# Tuning a helical minibinder against an HDIG domain protein

The starting design is a 70-residue minibinder that lays two helices against an HDIG domain-containing metalloprotein from Acidaminococcus fermentans. All structures and binding outcomes here are computed, and none has been tested at the bench.

Target sequence: MKDFIKSEFSELTEIGDEILREQTVEALILAAEKGKWTEETIQKVPVTINWETPCTLLEHIHAVARMCMAGYPLVAGFYKQNGVAFRYDYVVAGALLHDIGKFLEFTMEKGQVIHGEAAFMRHPFLGAEIAEKVGLPQELVYLIAMHSFEGDKSQHTAESDYVRRMDMDTFKSTVFGLEKRK

Starting binder: MSKQTLLFLIFLVKQVIHLLKKGDKKNASRYYNAAKELVKDVDDDDDDDDDDDDKKEYNKQKKKLKKLMQ

A model of the two together, with the target as the first chain:
């Protein structure tokens, strides 16, 4: 699993802080292990079961991370001008980790992906608990906890605000033209 | 009130308590404000009693938070 995660997520090399990079890897491994996903089955985790889309969770995570990385140099100067912390490492780690709770929210039974036993808690909460357990910076725990609709009325850091916007844009592209499942 | 909303509220309050004990006032304040916003949308609903144990846990965590903030 560790070698798979490091190979799958080339974006990890963009996290310059070695401790943060290793904590990000640990959080991904722990989420996959708690969800009982193998190297084979983890690639089949869907981004959602509420829409009929072929998009996988890994594809979604990559897209969000790459949108964040591509946009960062274009806007980082505005945050600096305003005296606001906007840390590239936290943006990349946040993008890679925002949806890890979906490894617990979903499970595979008899070759079919369904809501797991933990799914009465939504993935922001499940992911935040994992991030806390591996000792990630609290700003990243908050980013994960508040990246979805739970955070719509909450105050955000620059990183949490940015990542959640890129997440929403990516998701809207993923489901564009599709009808929500019953 | 949904069970998911109440459990998330419990998580937020627990985070405030945890971070105050660590002396991380900045992050504790973020969770505290998030909990306050979420409470504005939460009503006690008589048509779903499945949340009674969760309400007790929430009140327990609120009491702990008040004591810690004294």
């Amino acid at each position: 699993m560790k070698d798979f995660i490091k190979s799958e997520f080339s974006e990890l090399t963009e996290i310059g802080d070695e401790i943060l990079r290793e904590q990000t890897v640990e959080a991904l491994i722990l989420a996959a292990e708690k969800g009982k996903w193998t190297e084979e089955t983890i690639q089949k985790v869907p981004v959602t079961i509420n829409w009929e889309t072929p998009c996988t969770l890994l594809e979604h995570i990559h897209a969000v991370a790459r949108m964040c990385m591509a946009g960062y140099p274009l806007v980082a100067g505005f945050y600096k001008q305003n005296g606001v912390a906007f840390r590239y490492d936290y943006v990349v780690a946040g993008a890679l980790l925002h949806d890890i709770g979906k490894f617990l929210e979903f499970t595979m039974e008899k070759g079919q992906v369904i809501h797991g036993e933990a799914a009465f808690m939504r993935h922001p909460f499940l992911g935040a608990e994992i991030a806390e357990k591996v000792g990630l910076p609290q700003e990243l725990v908050y980013l994960i906890a508040m990246h979805s609709f739970e955070g719509d009325k909450s105050q955000h850091t620059a990183e949490s605000d940015y990542v959640r916007r890129m997440d929403m844009d990516t998701f809207k592209s993923t489901v564009f033209g599709l009808e929500k499942r019953k | 009130m949904s069970k998911q909303t109440l459990l998330f509220l419990i998580f937020l309050v627990k985070q405030v308590i945890h971070l105050l004990k660590k002396g991380d006032k900045k992050n504790a304040s973020r969770y505290y404000n998030a909990a306050k916003e979420l409470v504005k949308d939460v009503d006690d609903d008589d048509d779903d009693d499945d949340d009674d144990d969760d309400k007790k846990e929430y009140n327990k965590q609120k009491k702990k938070l008040k004591k810690l903030m004294q």

Below, residues numbered above 100 are the target's, and the rest are the binder's. Helix 1 places Leu7 against Phe120 and Met121, Phe8 against Phe125, Met146 and Glu150, and Phe11 against Phe125, Ala128 and Ala145. On helix 2, Arg30 and Tyr31 both lean on Tyr142, while Asp41 forms a salt bridge with Lys153. Each trial edits the best design so far, which we call the parent.

## Trial 1

We begin with Asn33 to Gln, on helix 2, where the asparagine only grazes Gln155. The predicted outcome for engagement of the target is essentially no change. The longer amide finds no lasting partner, so this position probably contributes little. The parent stays.

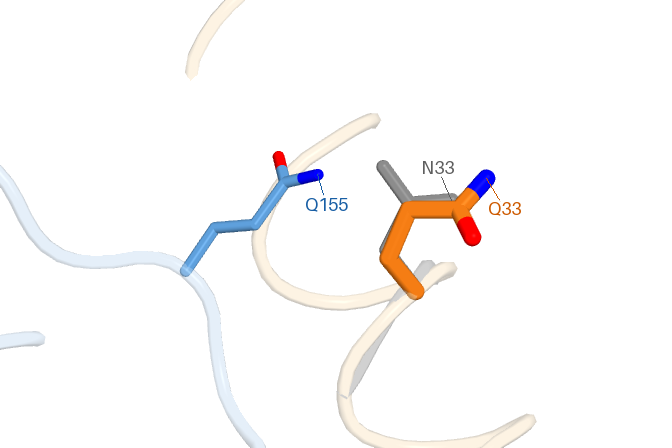
Asn33 to Gln beside Gln155, with the old side chain gray, the new one orange and target residues blue. These views use one predicted model apiece and draw its polar contacts as dashes; the text counts only contacts that most of the models share.

## Trial 2

Leu19 to Arg replaces a helix 1 residue resting on Gln138. The predicted effect on binding is unfavorable, and the edit is dropped. No reliable pose emerges to inspect, but a long, charged side chain may be hard to accommodate here.

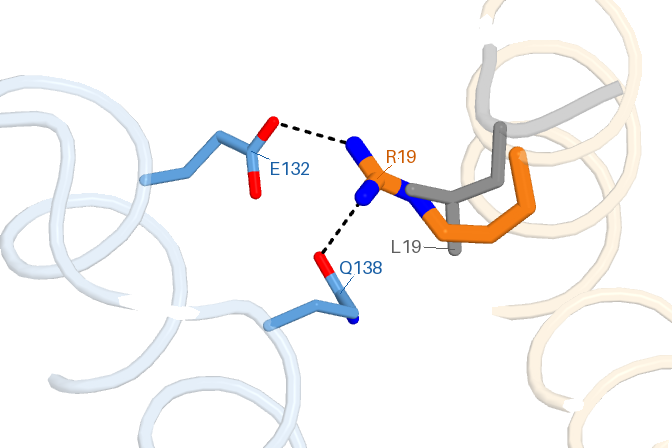
Leu19 to Arg, with Glu132 and Gln138.

## Trial 3

Arg30 to Thr shortens a helix 2 side chain that lies against Tyr142 and Thr157. The variant's predicted affinity decreases, so Arg30 stays. The pose is again uncertain; threonine is plausibly too short to cover the same surface.

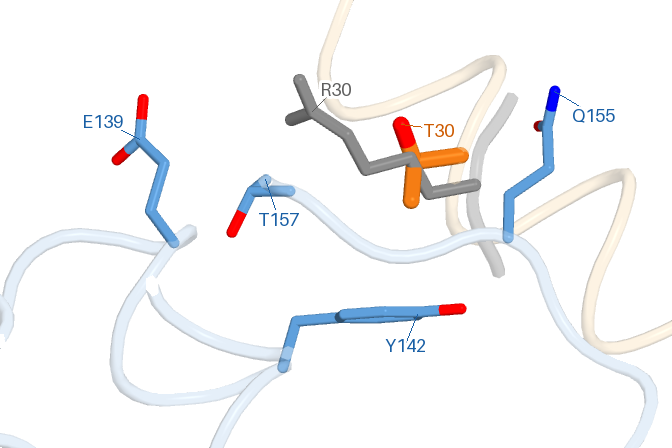
Arg30 to Thr, with Glu139, Tyr142, Gln155 and Thr157.

## Trial 4

Leu19 to Gly removes the side chain lying on Gln138. With glycine in place, the target is predicted to be engaged better than by the parent, and the edit is carried forward. Gly19 has no persistent contact, but Tyr31 gains a hydrogen bond to Gln138, and Gln4 trades packing on Phe120 for Met121. Given the arginine result, less bulk here may let the helices settle around Gln138.

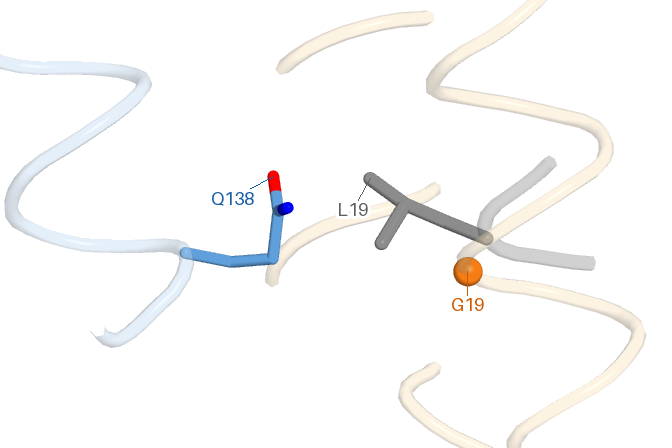
Leu19 to Gly, with Gln138.

## Trial 5

Phe8 to Leu alters the helix 1 ring that meets Phe125, Met146 and Glu150. The predicted outcome is a large loss, and Phe8 stays. There is no trustworthy pose, but since leucine is also hydrophobic, the ring's size and flat shape probably matter.

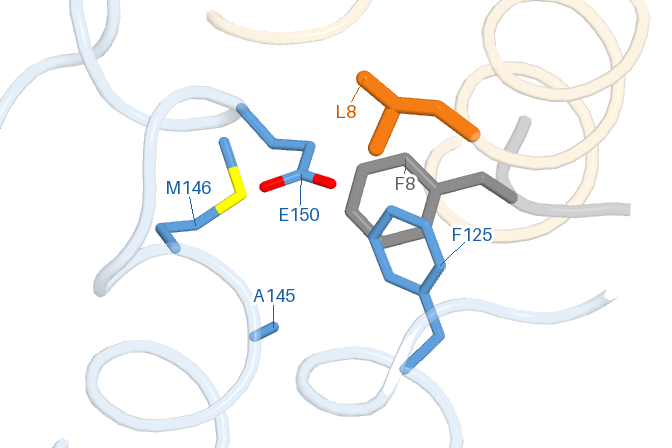
Phe8 to Leu, with Phe125, Ala145, Met146 and Glu150.

## Trial 6

Asn27 to Met changes a helix 2 residue that touches Gln138 and hydrogen bonds to Glu139. The computed effect on binding is favorable, and this becomes the parent. Methionine gives up the hydrogen bond but packs against both residues and reaches Tyr142, while Phe11 picks up Val141. Broader nonpolar coverage seems worth more here than the polar link.

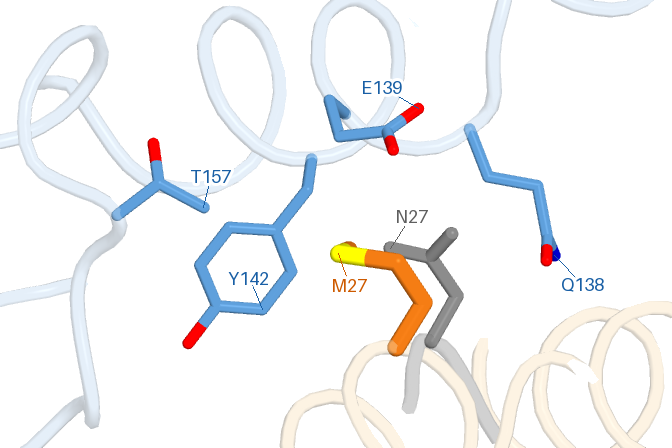
Asn27 to Met, with Gln138, Glu139, Tyr142 and Thr157.

## Trial 7

This trial combines Lys22 to Asn, Tyr31 to Ile and Glu37 to Trp. Lys22 has no regular partner, Tyr31 packs against Gln138 and Tyr142 and hydrogen bonds to their backbones, and Glu37 touches Lys153. Predicted affinity decreases, and the parent stands. Asn22 stays free and Trp37 still meets Lys153, but Ile31 retains only packing on Tyr142. That makes position 31 a suspect, though the edits cannot be separated here.

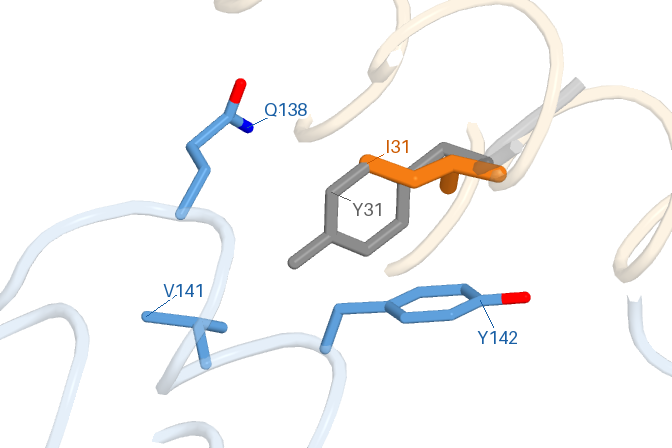
Tyr31 to Ile, with Gln138, Val141 and Tyr142.

## Trial 8

Glu37 to Gln neutralizes the helix 2 side chain beside Lys153. The target is predicted to be engaged about as well as by the parent, which is retained. Glutamine packs on the lysine too, suggesting that this contact does not depend on charge.

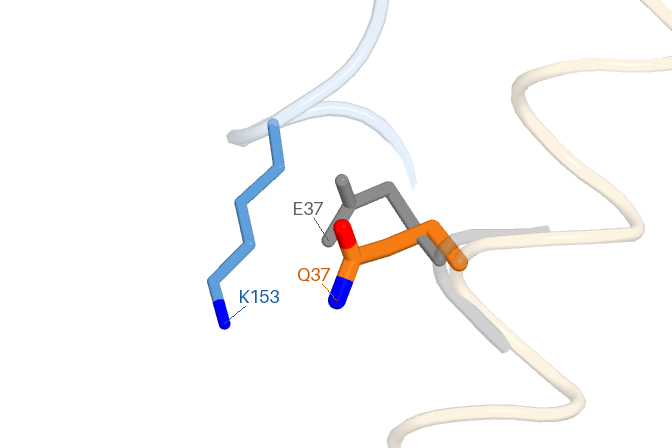
Glu37 to Gln, with Lys153.

## Trial 9

Arg30 to Tyr replaces a residue now packing against Tyr142, Gln155 and Thr157, with a hydrogen bond to the Gln155 backbone. The predicted outcome is no real change, so the parent stays. Tyrosine loses that bond but keeps the packing and adds His156. A large ring can apparently stand in for arginine.

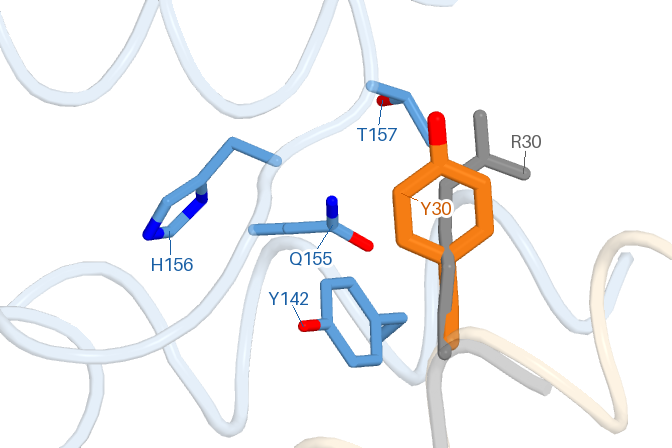
Arg30 to Tyr, with Tyr142, Gln155, His156 and Thr157.

## Trial 10

Here Arg30 to Tyr and Glu37 to Gln join Tyr31 to Phe. Arg30 spans Tyr142 and the Gln155 loop, Glu37 touches Lys153, and Tyr31 bonds to the backbones of Gln138 and Tyr142. The predicted effect on binding is favorable, and all three edits are carried forward.

Phe31 gives up the hydrogen bonds and packs against Gln138, Val141 and Tyr142; Tyr30 adds His156, and Gln37 stays on Lys153. The other two edits were neutral alone, which hints that this spot prefers a nonpolar ring. However, Phe31 was not introduced alone, and the gain may need the combination.

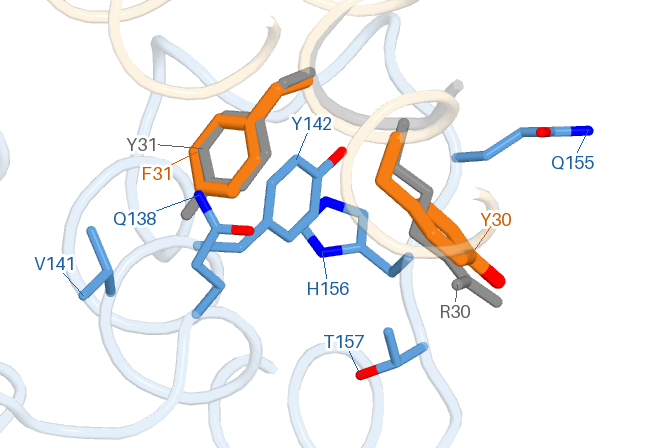
Arg30 to Tyr and Tyr31 to Phe, with Gln138, Val141, Tyr142 and Gln155 through Thr157.

## Trial 11

Phe8 to Glu, His18 to Lys and Met27 to Leu come together. Phe8 sits against Phe125, Ala145 and Glu150, His18 against Gln138, and Met27 against Gln138, Glu139 and Tyr142. Modelled affinity decreases, and none is kept. Lys18 gains a salt bridge with Glu132 and Leu27 preserves methionine's contacts, but Glu8 leaves Ala145 and Glu150, touching Met121 and Phe125. An acid in this largely nonpolar site near Glu150 is a plausible, though unisolated, cause.

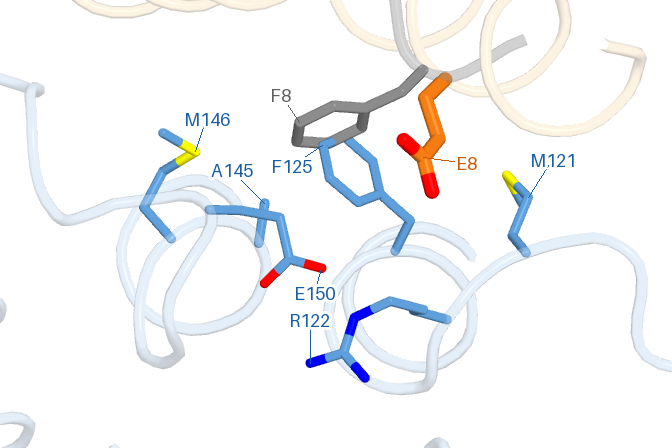
Phe8 to Glu, with Met121, Arg122, Phe125, Ala145, Met146 and Glu150.

## Trial 12

Phe31 to Ile swaps out the ring lying on Gln138, Val141 and Tyr142. Predicted engagement is far worse than the parent's, so Phe31 stays. Isoleucine reaches only Tyr142. Its short, branched shape probably cannot fill the site, supporting the suspicion from trial 7.

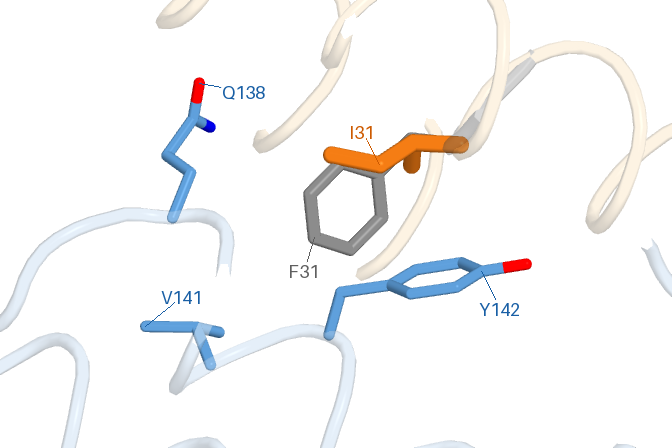
Phe31 to Ile, with Gln138, Val141 and Tyr142.

## Trial 13

Ala34 to Val enlarges a helix 2 residue facing Met146. The computed outcome is a loss, and alanine stays. Valine adds contact with Tyr142, yet Phe8 loses Ala145 and Gln4 loses Arg122. The extra bulk may wedge a close-fitting interface out of position.

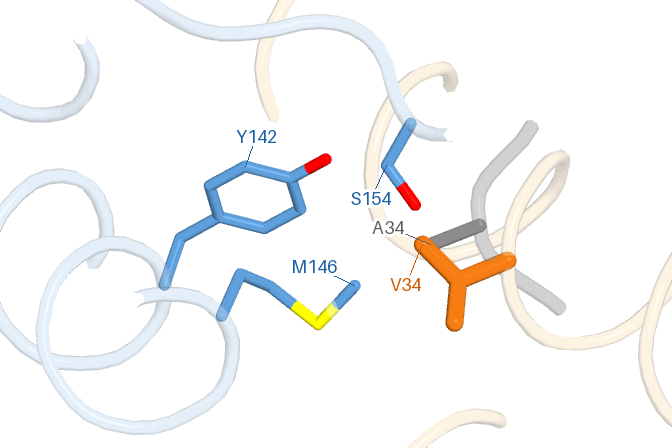
Ala34 to Val, with Tyr142, Met146 and Ser154.

## Trial 14

Tyr30 to Ser removes the ring spanning Tyr142, Gln155, His156 and Thr157. The predicted effect on binding is unfavorable, and the parent stands. Serine touches only Tyr142, and the binder shifts. As with threonine, a short side chain seems unable to brace helix 2 against the loop.

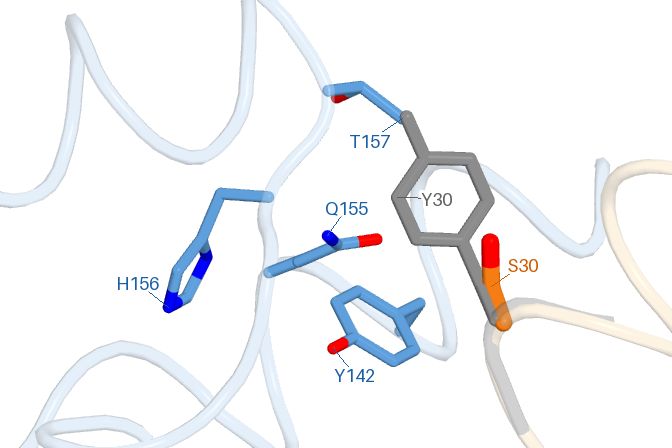
Tyr30 to Ser, with Tyr142, Gln155, His156 and Thr157.

## Trial 15

Leu7 to Tyr enlarges the helix 1 residue resting on Met121. Predicted affinity is roughly maintained, and Leu7 stays. Tyrosine touches the same methionine and nothing new, so there appears to be room here but little to gain from it.

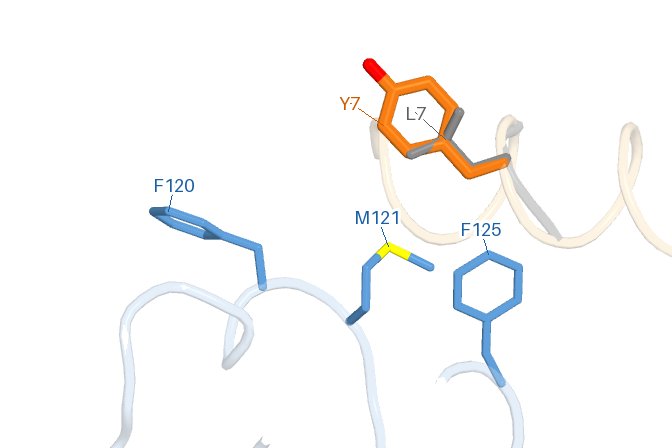
Leu7 to Tyr, with Phe120, Met121 and Phe125.

## Trial 16

Gln15 to Asn accompanies Tyr30 to Phe and Phe31 to Tyr. Gln15 hydrogen bonds to Glu132 and Gln138, Tyr30 spans Tyr142 and the loop, and Phe31 covers Gln138, Val141 and Tyr142. The target is predicted to be engaged worse than by the parent, which remains. Asn15 and Phe30 keep their predecessors' partners, while Tyr31 regains its backbone hydrogen bonds but loses Val141. This fits a preference for phenylalanine at 31, although any of the edits could contribute.

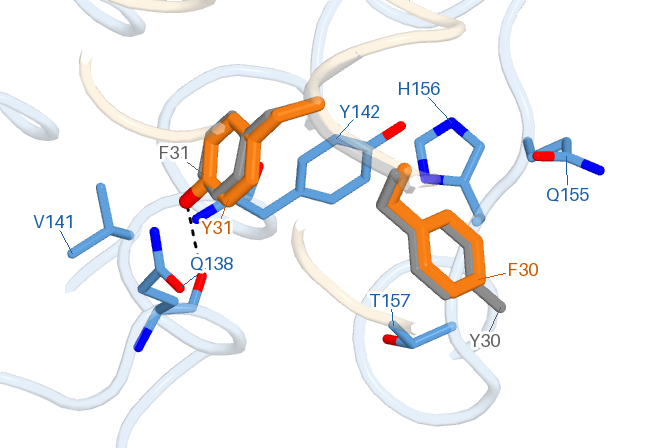
Tyr30 to Phe and Phe31 to Tyr, with Gln138, Val141, Tyr142 and Gln155 through Thr157.

## Trial 17

Phe31 to Glu puts an acid where the ring meets Gln138, Val141 and Tyr142. The predicted outcome is a large loss, and the edit is dropped. Glutamate hydrogen bonds to Gln138 and touches Tyr142, but leaves Val141. The bond probably cannot repay the lost ring packing and the cost of partly burying a charge.

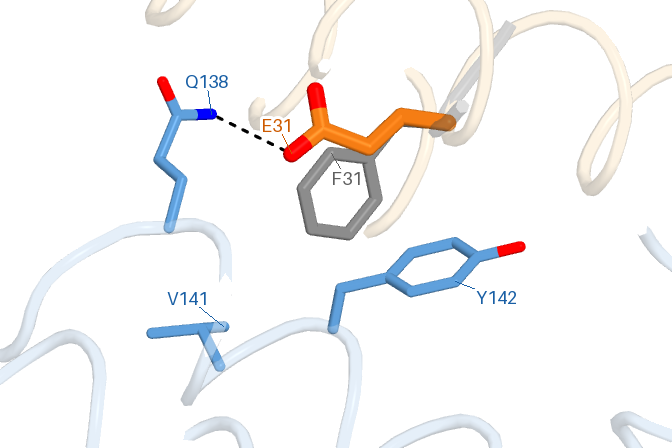
Phe31 to Glu, with Gln138, Val141 and Tyr142.

## Trial 18

Phe11 to Met replaces the helix 1 ring against Phe125, Ala128, Glu129 and Val141. The computed effect on binding is about neutral, so the parent stays. Methionine keeps only Phe125, and the contacts do not fully explain the tolerance, though Phe8 picking up Met146 and Gln15 reaching Val141 may compensate.

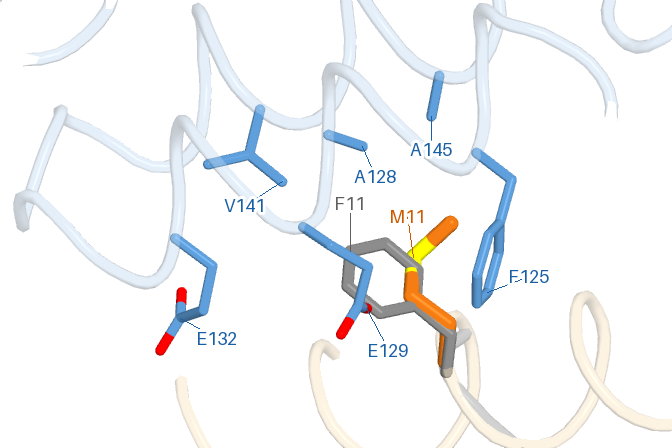
Phe11 to Met, with Phe125, Ala128, Glu129, Glu132, Val141 and Ala145.

## What this target wants

The best design comes from trial 10 and carries Gly19, Met27, Tyr30, Phe31 and Gln37. It has a confidently modelled interface and is predicted to bind far better than the start.

Final binder: MSKQTLLFLIFLVKQVIHGLKKGDKKMASYFYNAAKQLVKDVDDDDDDDDDDDDKKEYNKQKKKLKKLMQ

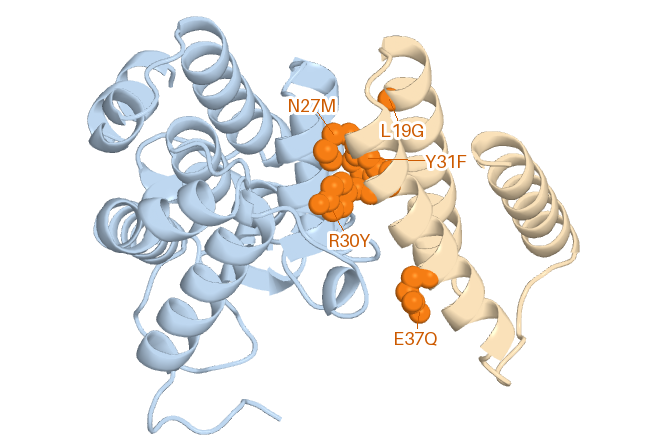
The final complex, with the target pale blue, the binder pale orange and side chains that differ from the start as orange spheres.

The predictions favor phenylalanine at binder position 8, against Phe125 and Ala145, and at 31, against Gln138, Val141 and Tyr142. Around Tyr142, they also favor methionine over asparagine at 27, and a large residue at 30, tyrosine or arginine, that reaches the Gln155 to Thr157 loop. Positions 19 and 34 do best small, as glycine and alanine.

Positions 7, 11, 33 and 37 tolerate the single edits tried. The final model also has Lys14 paired with Glu132, Gln15 bonded to Glu132 and Gln138, and Asp41 paired with Lys153, though none was tested alone. The predictions argue against replacing the rings at 8 and 31 with aliphatic or acidic residues, shortening 30, or adding bulk at 19 or 34.